# A minibinder against a Leptospira nuclease-like protein

A phenylalanine on a helix of the nuclease-like protein from Leptospira interrogans marks the site, where it meets side chains from both the strand and the helices of a 75-residue binder.

Target sequence: MDSELYFYFGEIERVIGGDTILVKFELGFNVITRQRIRLHNVWSAELGSSEGEDNFESLKKKLPLKTKVIVRSRSKDVYGRYVGEVLYSKKKIQHPEDIFTIGIYLNQELAEIS

Starting binder: MAIIKLTDADVDALGKRMLKAMRKAEKRKKSPKFKRDAKKFEAAMERRNSGDDKGVSNDDLLRMLFIVSNEIRKQ

Computed backbone of the complex, before any changes:
């Protein structure tokens, strides 16, 4: 479907947990939204466990404040959070679309570790 | 703008850019995983470019592209 080819450019506001991030999107016309994105196909242990805290700290290190990201939302979970695929860039982005070739596919990276 | 719609032409262009980057990386990267992912992506691009409508969807190609991109960036 055409909706599956829509990507939303934003930046990291903060990491919430080992599989959840808060992303700021500037939509134009001074419209800004902040959305929780649960990482599709990523499984992280509960916060409070040793593994969950390690996953959380590792993800925080990867995604400091203002890291540029592209998000494709696939669905919403039972709590109304968007479930999505995320690319992020460690390099400066001149044009948002460059992230498709120089960005890192976060979901795959994390799935390979878990 | 914060919203990016990729057309079929956009996906094809991204694929061609990734092929170029992948071929440069092949000269240095010897990882079995990289070689497997690169071969899979190259085959997908060939099927798509042949005009065979039993080829690779935009979603499949982009996912393979993102995976190869990750492999190129690994140490």
């Amino acid at each position: 479907m055409d909706s599956e080819l829509y990507f939303y450019f934003g930046e990291i506001e903060r990491v919430i947990g080992g599989d959840t991030i808060l992303v700021k999107f500037e939509l134009g016309f001074n419209v800004i939204t902040r959305q929780r994105i649960r990482l599709h196909n990523v499984w992280s242990a509960e916060l409070g466990s040793s593994e969950g805290e390690d996953n959380f700290e590792s993800l925080k290190k990867k995604l400091p404040l203002k890291t540029k990201v592209i998000v494709r939302s696939r669905s919403k979970d039972v709590y109304g959070r968007y479930v999505g695929e995320v690319l992020y860039s460690k390099k400066k982005i001149q044009h948002p679309e460059d992230i498709f070739t120089i960005g890192i596919y976060l979901n795959q990276e994390l799935a390979e570790i878990s | 703008m914060a919203i990016i719609k990729l057309t079929d032409a956009d996906v094809d262009a991204l694929g061609k850019r990734m092929l170029k980057a992948m071929r440069k990386a092949e000269k240095r990267k010897k990882s079995p995983k990289f070689k497997r992912d690169a071969k899979k992506f190259e085959a997908a691009m060939e099927r798509r470019n042949s005009g065979d409508d039993k080829g690779v969807s935009n979603d499949d190609l982009l996912r393979m592209l993102f995976i190869v991109s990750n492999e190129i960036r690994k140490q």

The binder's strand pairs with target L5, F7 and F9, while its third helix runs past that phenylalanine, F100, and target Y105. All structures and binding effects described here are computed, not measured. Each step changes binder residues in the template, the best design so far.

## L62K+F66S

L62K+F66S sharply reduces predicted binding. In the template's third helix, L62 rests on target F7, and F66 lies against target F7, L87, F100 and Y105. The variant has no reliable pose. A charge and a small hydroxyl probably suit this hydrophobic patch poorly, though their effects cannot be separated.

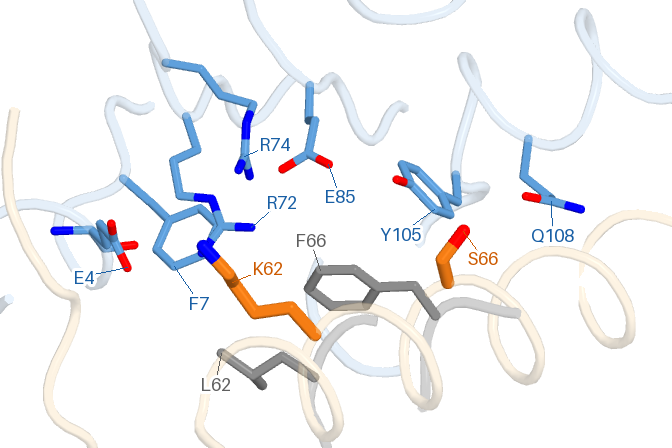
L62K+F66S overlaid on the template pose, with old side chains gray, new ones orange, and target residues including F7 and Y105 blue. Throughout, dashed lines are the polar contacts of just the one model drawn; the description keeps to bonds found in a majority of the models.

## K74I

Predicted affinity is much lower with K74I. Near the binder's C-terminus, K74 forms a salt bridge with target E112. Isoleucine cannot pair with that charge, which may explain why the variant's placement becomes uncertain.

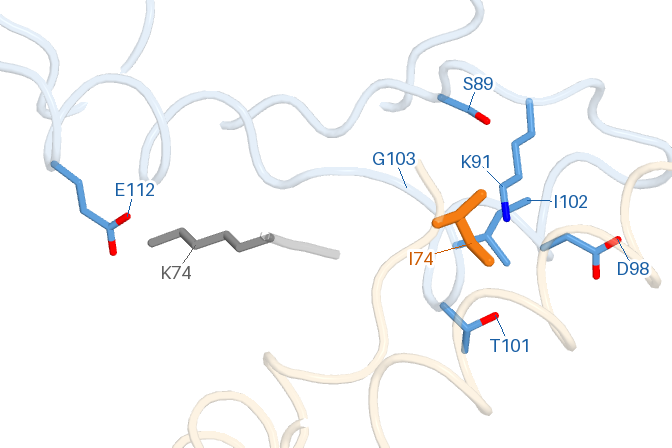
K74I overlaid on the template pose, with target I102, G103 and E112.

## L14Q

The calculation strongly disfavors L14Q. From the binder's first helix, L14 covers part of target F100. Glutamine yields no dependable complex, plausibly because a polar amide replaces hydrocarbon beside the ring.

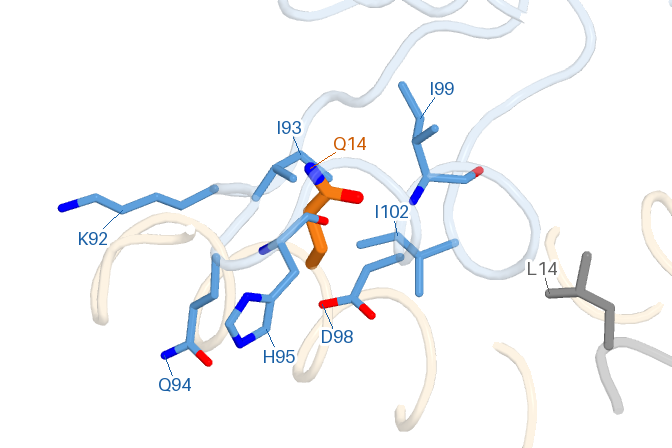
L14Q superimposed on the template pose, with target H95, D98 and I99.

## L6D

L6D is predicted to bind far more weakly. In the binder's strand, L6 hydrogen-bonds backbone to backbone with target L5 and sets its side chain against target F7 and F100. The variant cannot be placed reliably, and burying a carboxylate between these rings is probably costly.

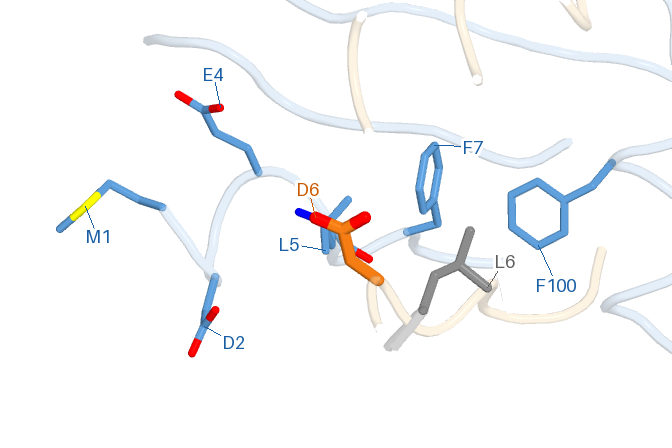
L6D on the template pose, with target L5, F7 and F100.

## K5R+D59E

K5R+D59E improves predicted binding and becomes the template. On the strand, R5 keeps lysine's contact with target Y6 and adds target E4. In the third helix, D59 pairs with target R72 but sits near the like charge of E4. The longer E59 bridges to target R72 and R74, although it approaches target E85. Binder R73 also gains a hydrogen bond to the backbone of target G103. Better charge pairing is plausible, but this step isolates neither change.

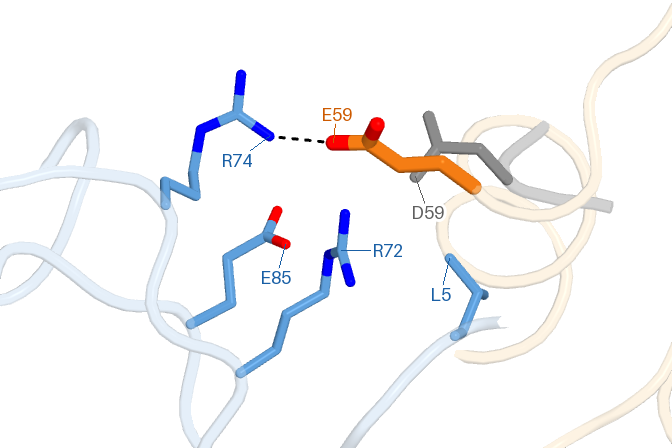
D59E with target L5, R72, R74 and E85.

## N58H+L62M

N58H+L62M is expected to hurt substantially. In the third helix, N58 hydrogen-bonds to the backbone of target S3 and touches target L5, while L62 fits against target L5 and F7. No trustworthy pose remains. Either the bulkier histidine or the more flexible methionine could disturb this fit.

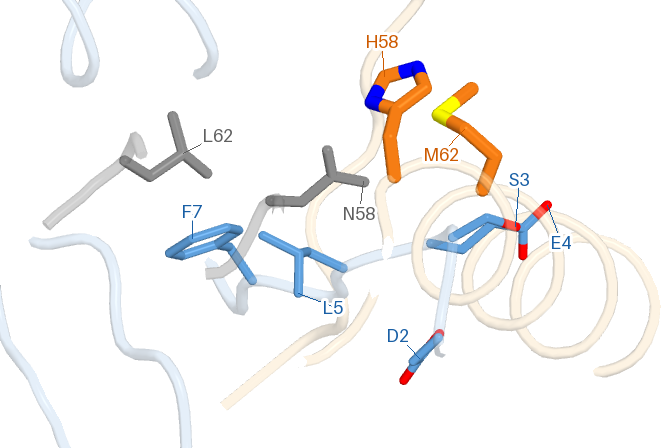
N58H+L62M overlaid on the template pose, with target S3, L5 and F7.

## D53Y

D53Y lowers predicted affinity. Neither side chain at this loop position holds a lasting target contact. Elsewhere, binder D8 gains a hydrogen bond to target S3, and binder R63 loses its packing against target Y105. These indirect shifts offer no clear explanation.

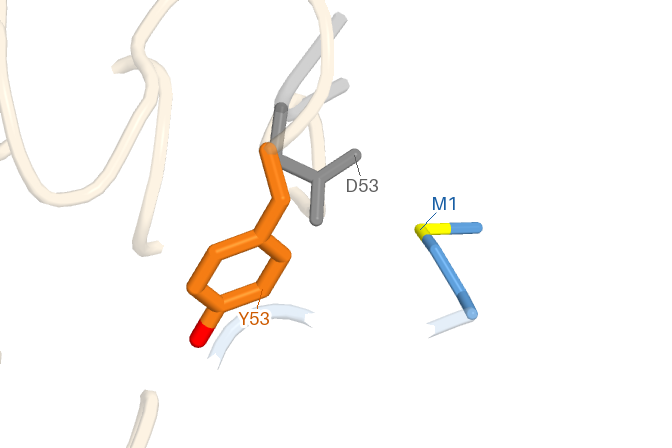
D53Y with target M1.

## I67L

Predicted binding is essentially unchanged by I67L, so the template stays. In the third helix, I67 touches target Y105 and Q108, whereas leucine reaches only Q108. Binder R63 also leaves Y105, but binder M18, S69 and R73 gain contacts with target T101, G103 and I104, respectively. Gains and losses may cancel.

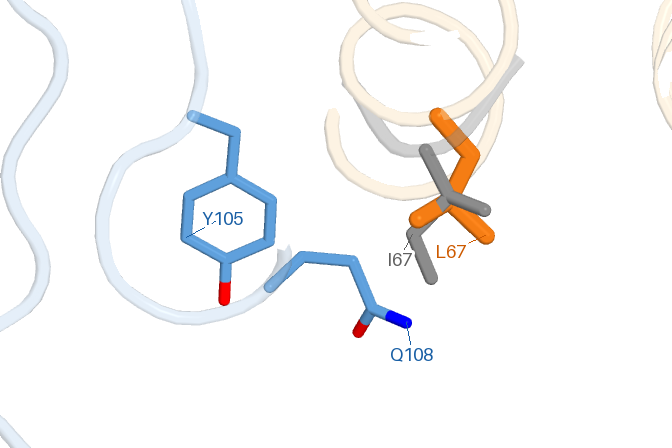
I67L with target Y105 and Q108.

## T7S+R63S

T7S+R63S is disfavored by the calculation. Loop position 7 has no persistent target contact before or after. In the third helix, R63 pairs with target E85 and leans on target Y105, despite the nearby positive charge of target R74. Serine instead hydrogen-bonds to target R72, and binder E59 loses its bridge to R74. Lost charge pairing is a likely cause, though T7S may contribute.

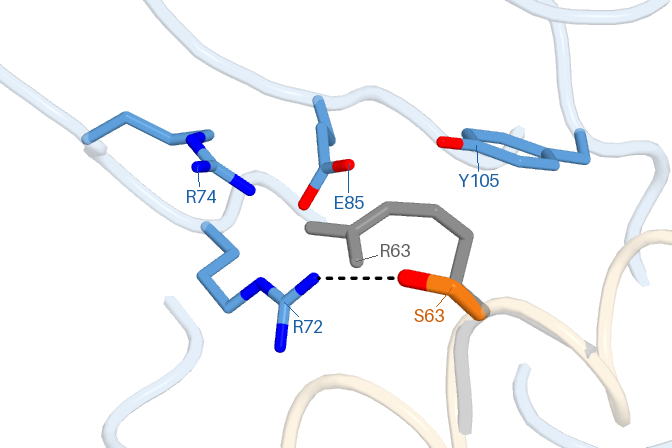
R63S with target R72, R74, E85 and Y105.

## A2V+E71T

With A2V+E71T, predicted binding is greatly reduced. Just before the binder's strand, A2 pairs with the backbone of target F9 and touches target L27. In the third helix, E71 lies near target E112. Removing that like charge might seem helpful, yet the pose becomes uncertain. Valine may crowd its site, or the β-branched threonine may weaken the helix.

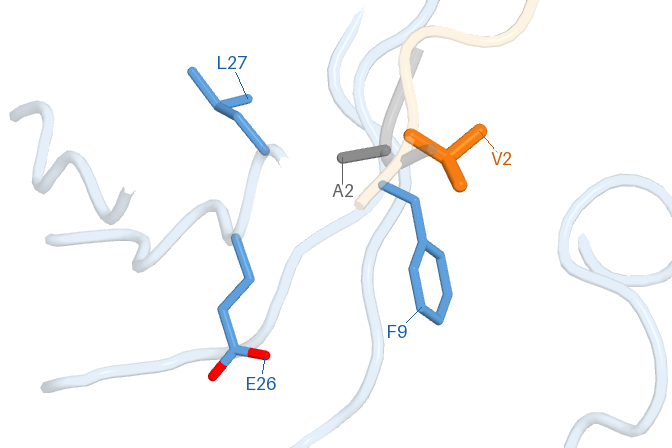
A2V with target F9, E26 and L27.

## R5K

The reversion R5K leaves predicted affinity about the same, and the template keeps arginine. Lysine retains the contact with target Y6 and gives up target E4. Since this variant differs from the start only by D59E, that change appears to account for most of the earlier gain.

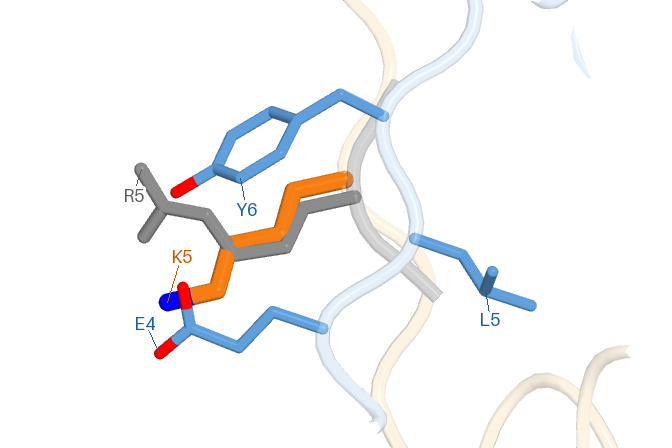
R5K with target E4, L5 and Y6.

## L6N

L6N is heavily disfavored by the calculation. The template's leucine sits against target F7 and F100, whereas asparagine gives no reliable pose. Because neutral asparagine fares like aspartate, the likely problem is lost hydrophobic packing rather than charge alone.

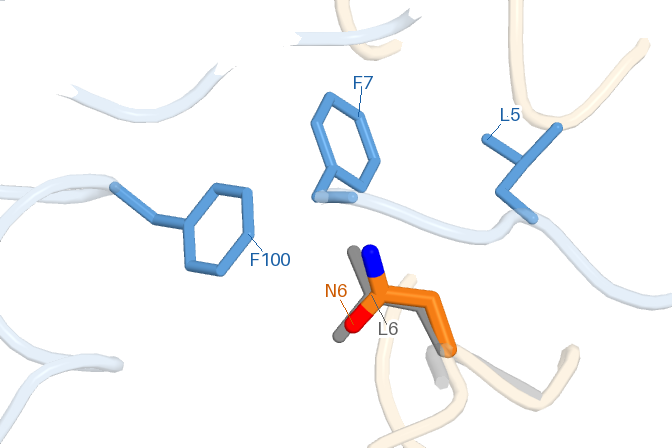
L6N superimposed on the template pose, with target L5, F7 and F100.

## M1S+D53W

M1S+D53W makes little difference to predicted binding and is not kept. The binder's first residue trades glancing contacts with target L27 and G28 for one with target E26. In the loop, W53 brushes target D2, where aspartate has no regular partner. Both positions look peripheral, and the contacts do not explain the contrast with D53Y.

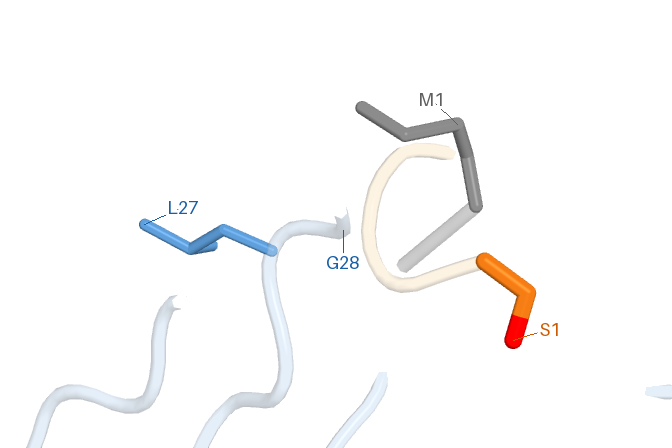
M1S with target L27 and G28.

## D8Q

Predicted affinity falls steeply with D8Q. At the start of the binder's first helix, aspartate only grazes target S3, and glutamine only grazes target D2. Such faint contacts do not account for the loss.

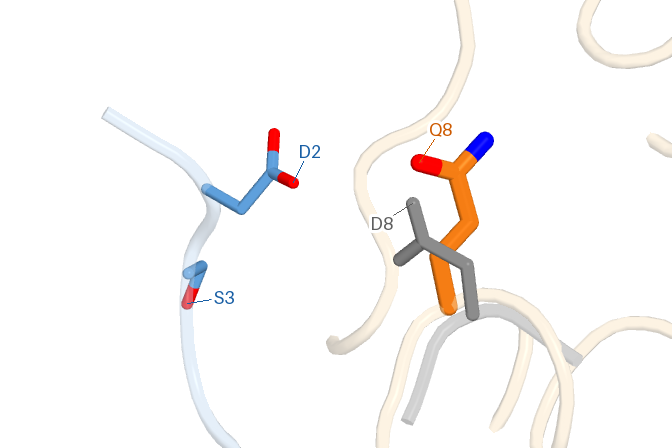
D8Q with target D2 and S3.

## N58H+R73T

N58H+R73T is predicted to bind much more weakly. At one end of the third helix, N58 engages target S3 and L5. At the other, R73 hydrogen-bonds to the backbone of target T101, I102 and G103, which threonine is probably too short to reach. The variant's placement is uncertain. N58H again accompanies a large loss, but its own effect is not isolated.

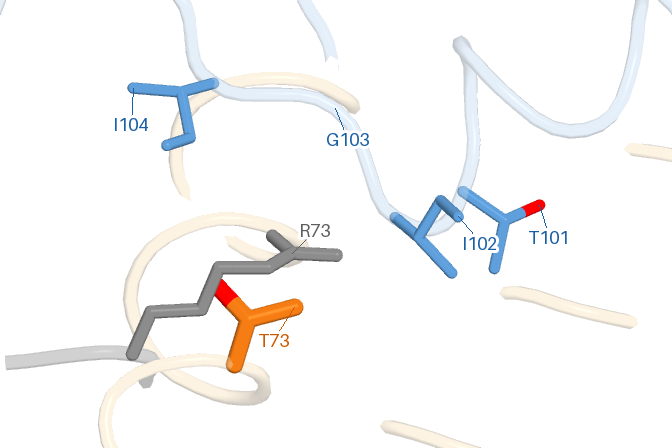
R73T with target T101, I102, G103 and I104.

## N49L+S69Q

N49L+S69Q is predicted to bind more tightly, and both changes enter the template. Position 49, in the second helix, makes no sustained target contact with either side chain. In the third helix, S69 only skims target T101 and G103, whereas Q69 hydrogen-bonds to the backbone of target F100 and G103 and rests against T101. Glutamine's reach is a plausible explanation, although L49 could act within the binder.

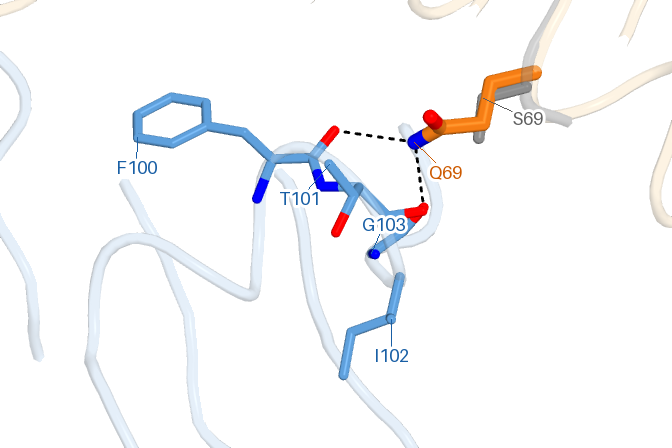
S69Q with target F100, T101, I102 and G103.

## D8S

D8S raises predicted affinity and is kept. In this template, D8 lightly touches target D2, while serine has no stable target contact. Removing a negative charge near the target's acidic N-terminus may help, but glutamine also removes it and is strongly disfavored in the earlier template. Small size might matter, though the contacts leave the cause open.

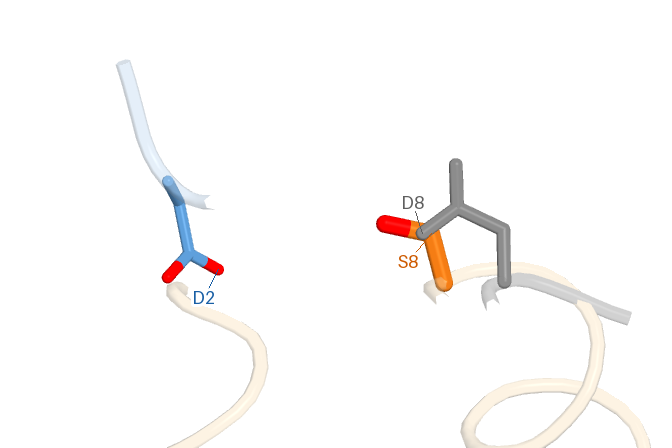
D8S with target D2.

## K5R+D8S+N49L+D59E+S69Q

The best design combines these changes. Its modelled interface is confident, and its predicted binding is greatly improved over the start.

Final binder: MAIIRLTSADVDALGKRMLKAMRKAEKRKKSPKFKRDAKKFEAAMERRLSGDDKGVSNEDLLRMLFIVQNEIRKQ

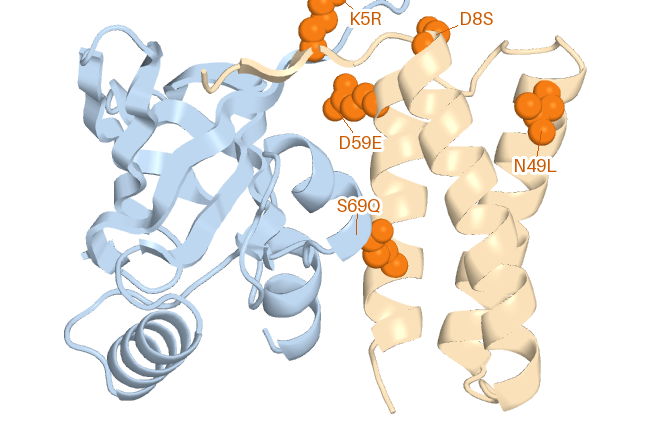
The final complex, with the target pale blue, the binder pale orange, and side chains that differ from the start as orange spheres.

## What the predictions favor

The predictions favor a strand paired with target L5, F7 and F9, together with hydrophobic cover for target F7 and F100. Single changes support leucine at binder positions 6 and 14, while contacts and paired changes support L62 and the aromatic F66.

Around this core, the favored side chains are long enough to reach polar partners. Binder E59 pairs with target R72 and R74, binder R63 with target E85, and binder K74 with target E112. Binder Q69 and R73 hydrogen-bond to the target backbone from F100 to G103, and the shorter binder N58 engages target D2 and S3. The evidence for N58, R63, Q69 and R73 comes from paired changes only.

Binder position 5 accepts lysine or arginine, position 67 accepts isoleucine or leucine, and position 8 does best with serine among the residues tried. The changes to avoid are those expected to hurt: polar or charged residues in the hydrophobic core, loss of the surrounding salt bridges and backbone hydrogen bonds, and, for less evident reasons, glutamine at binder position 8 or tyrosine at 53.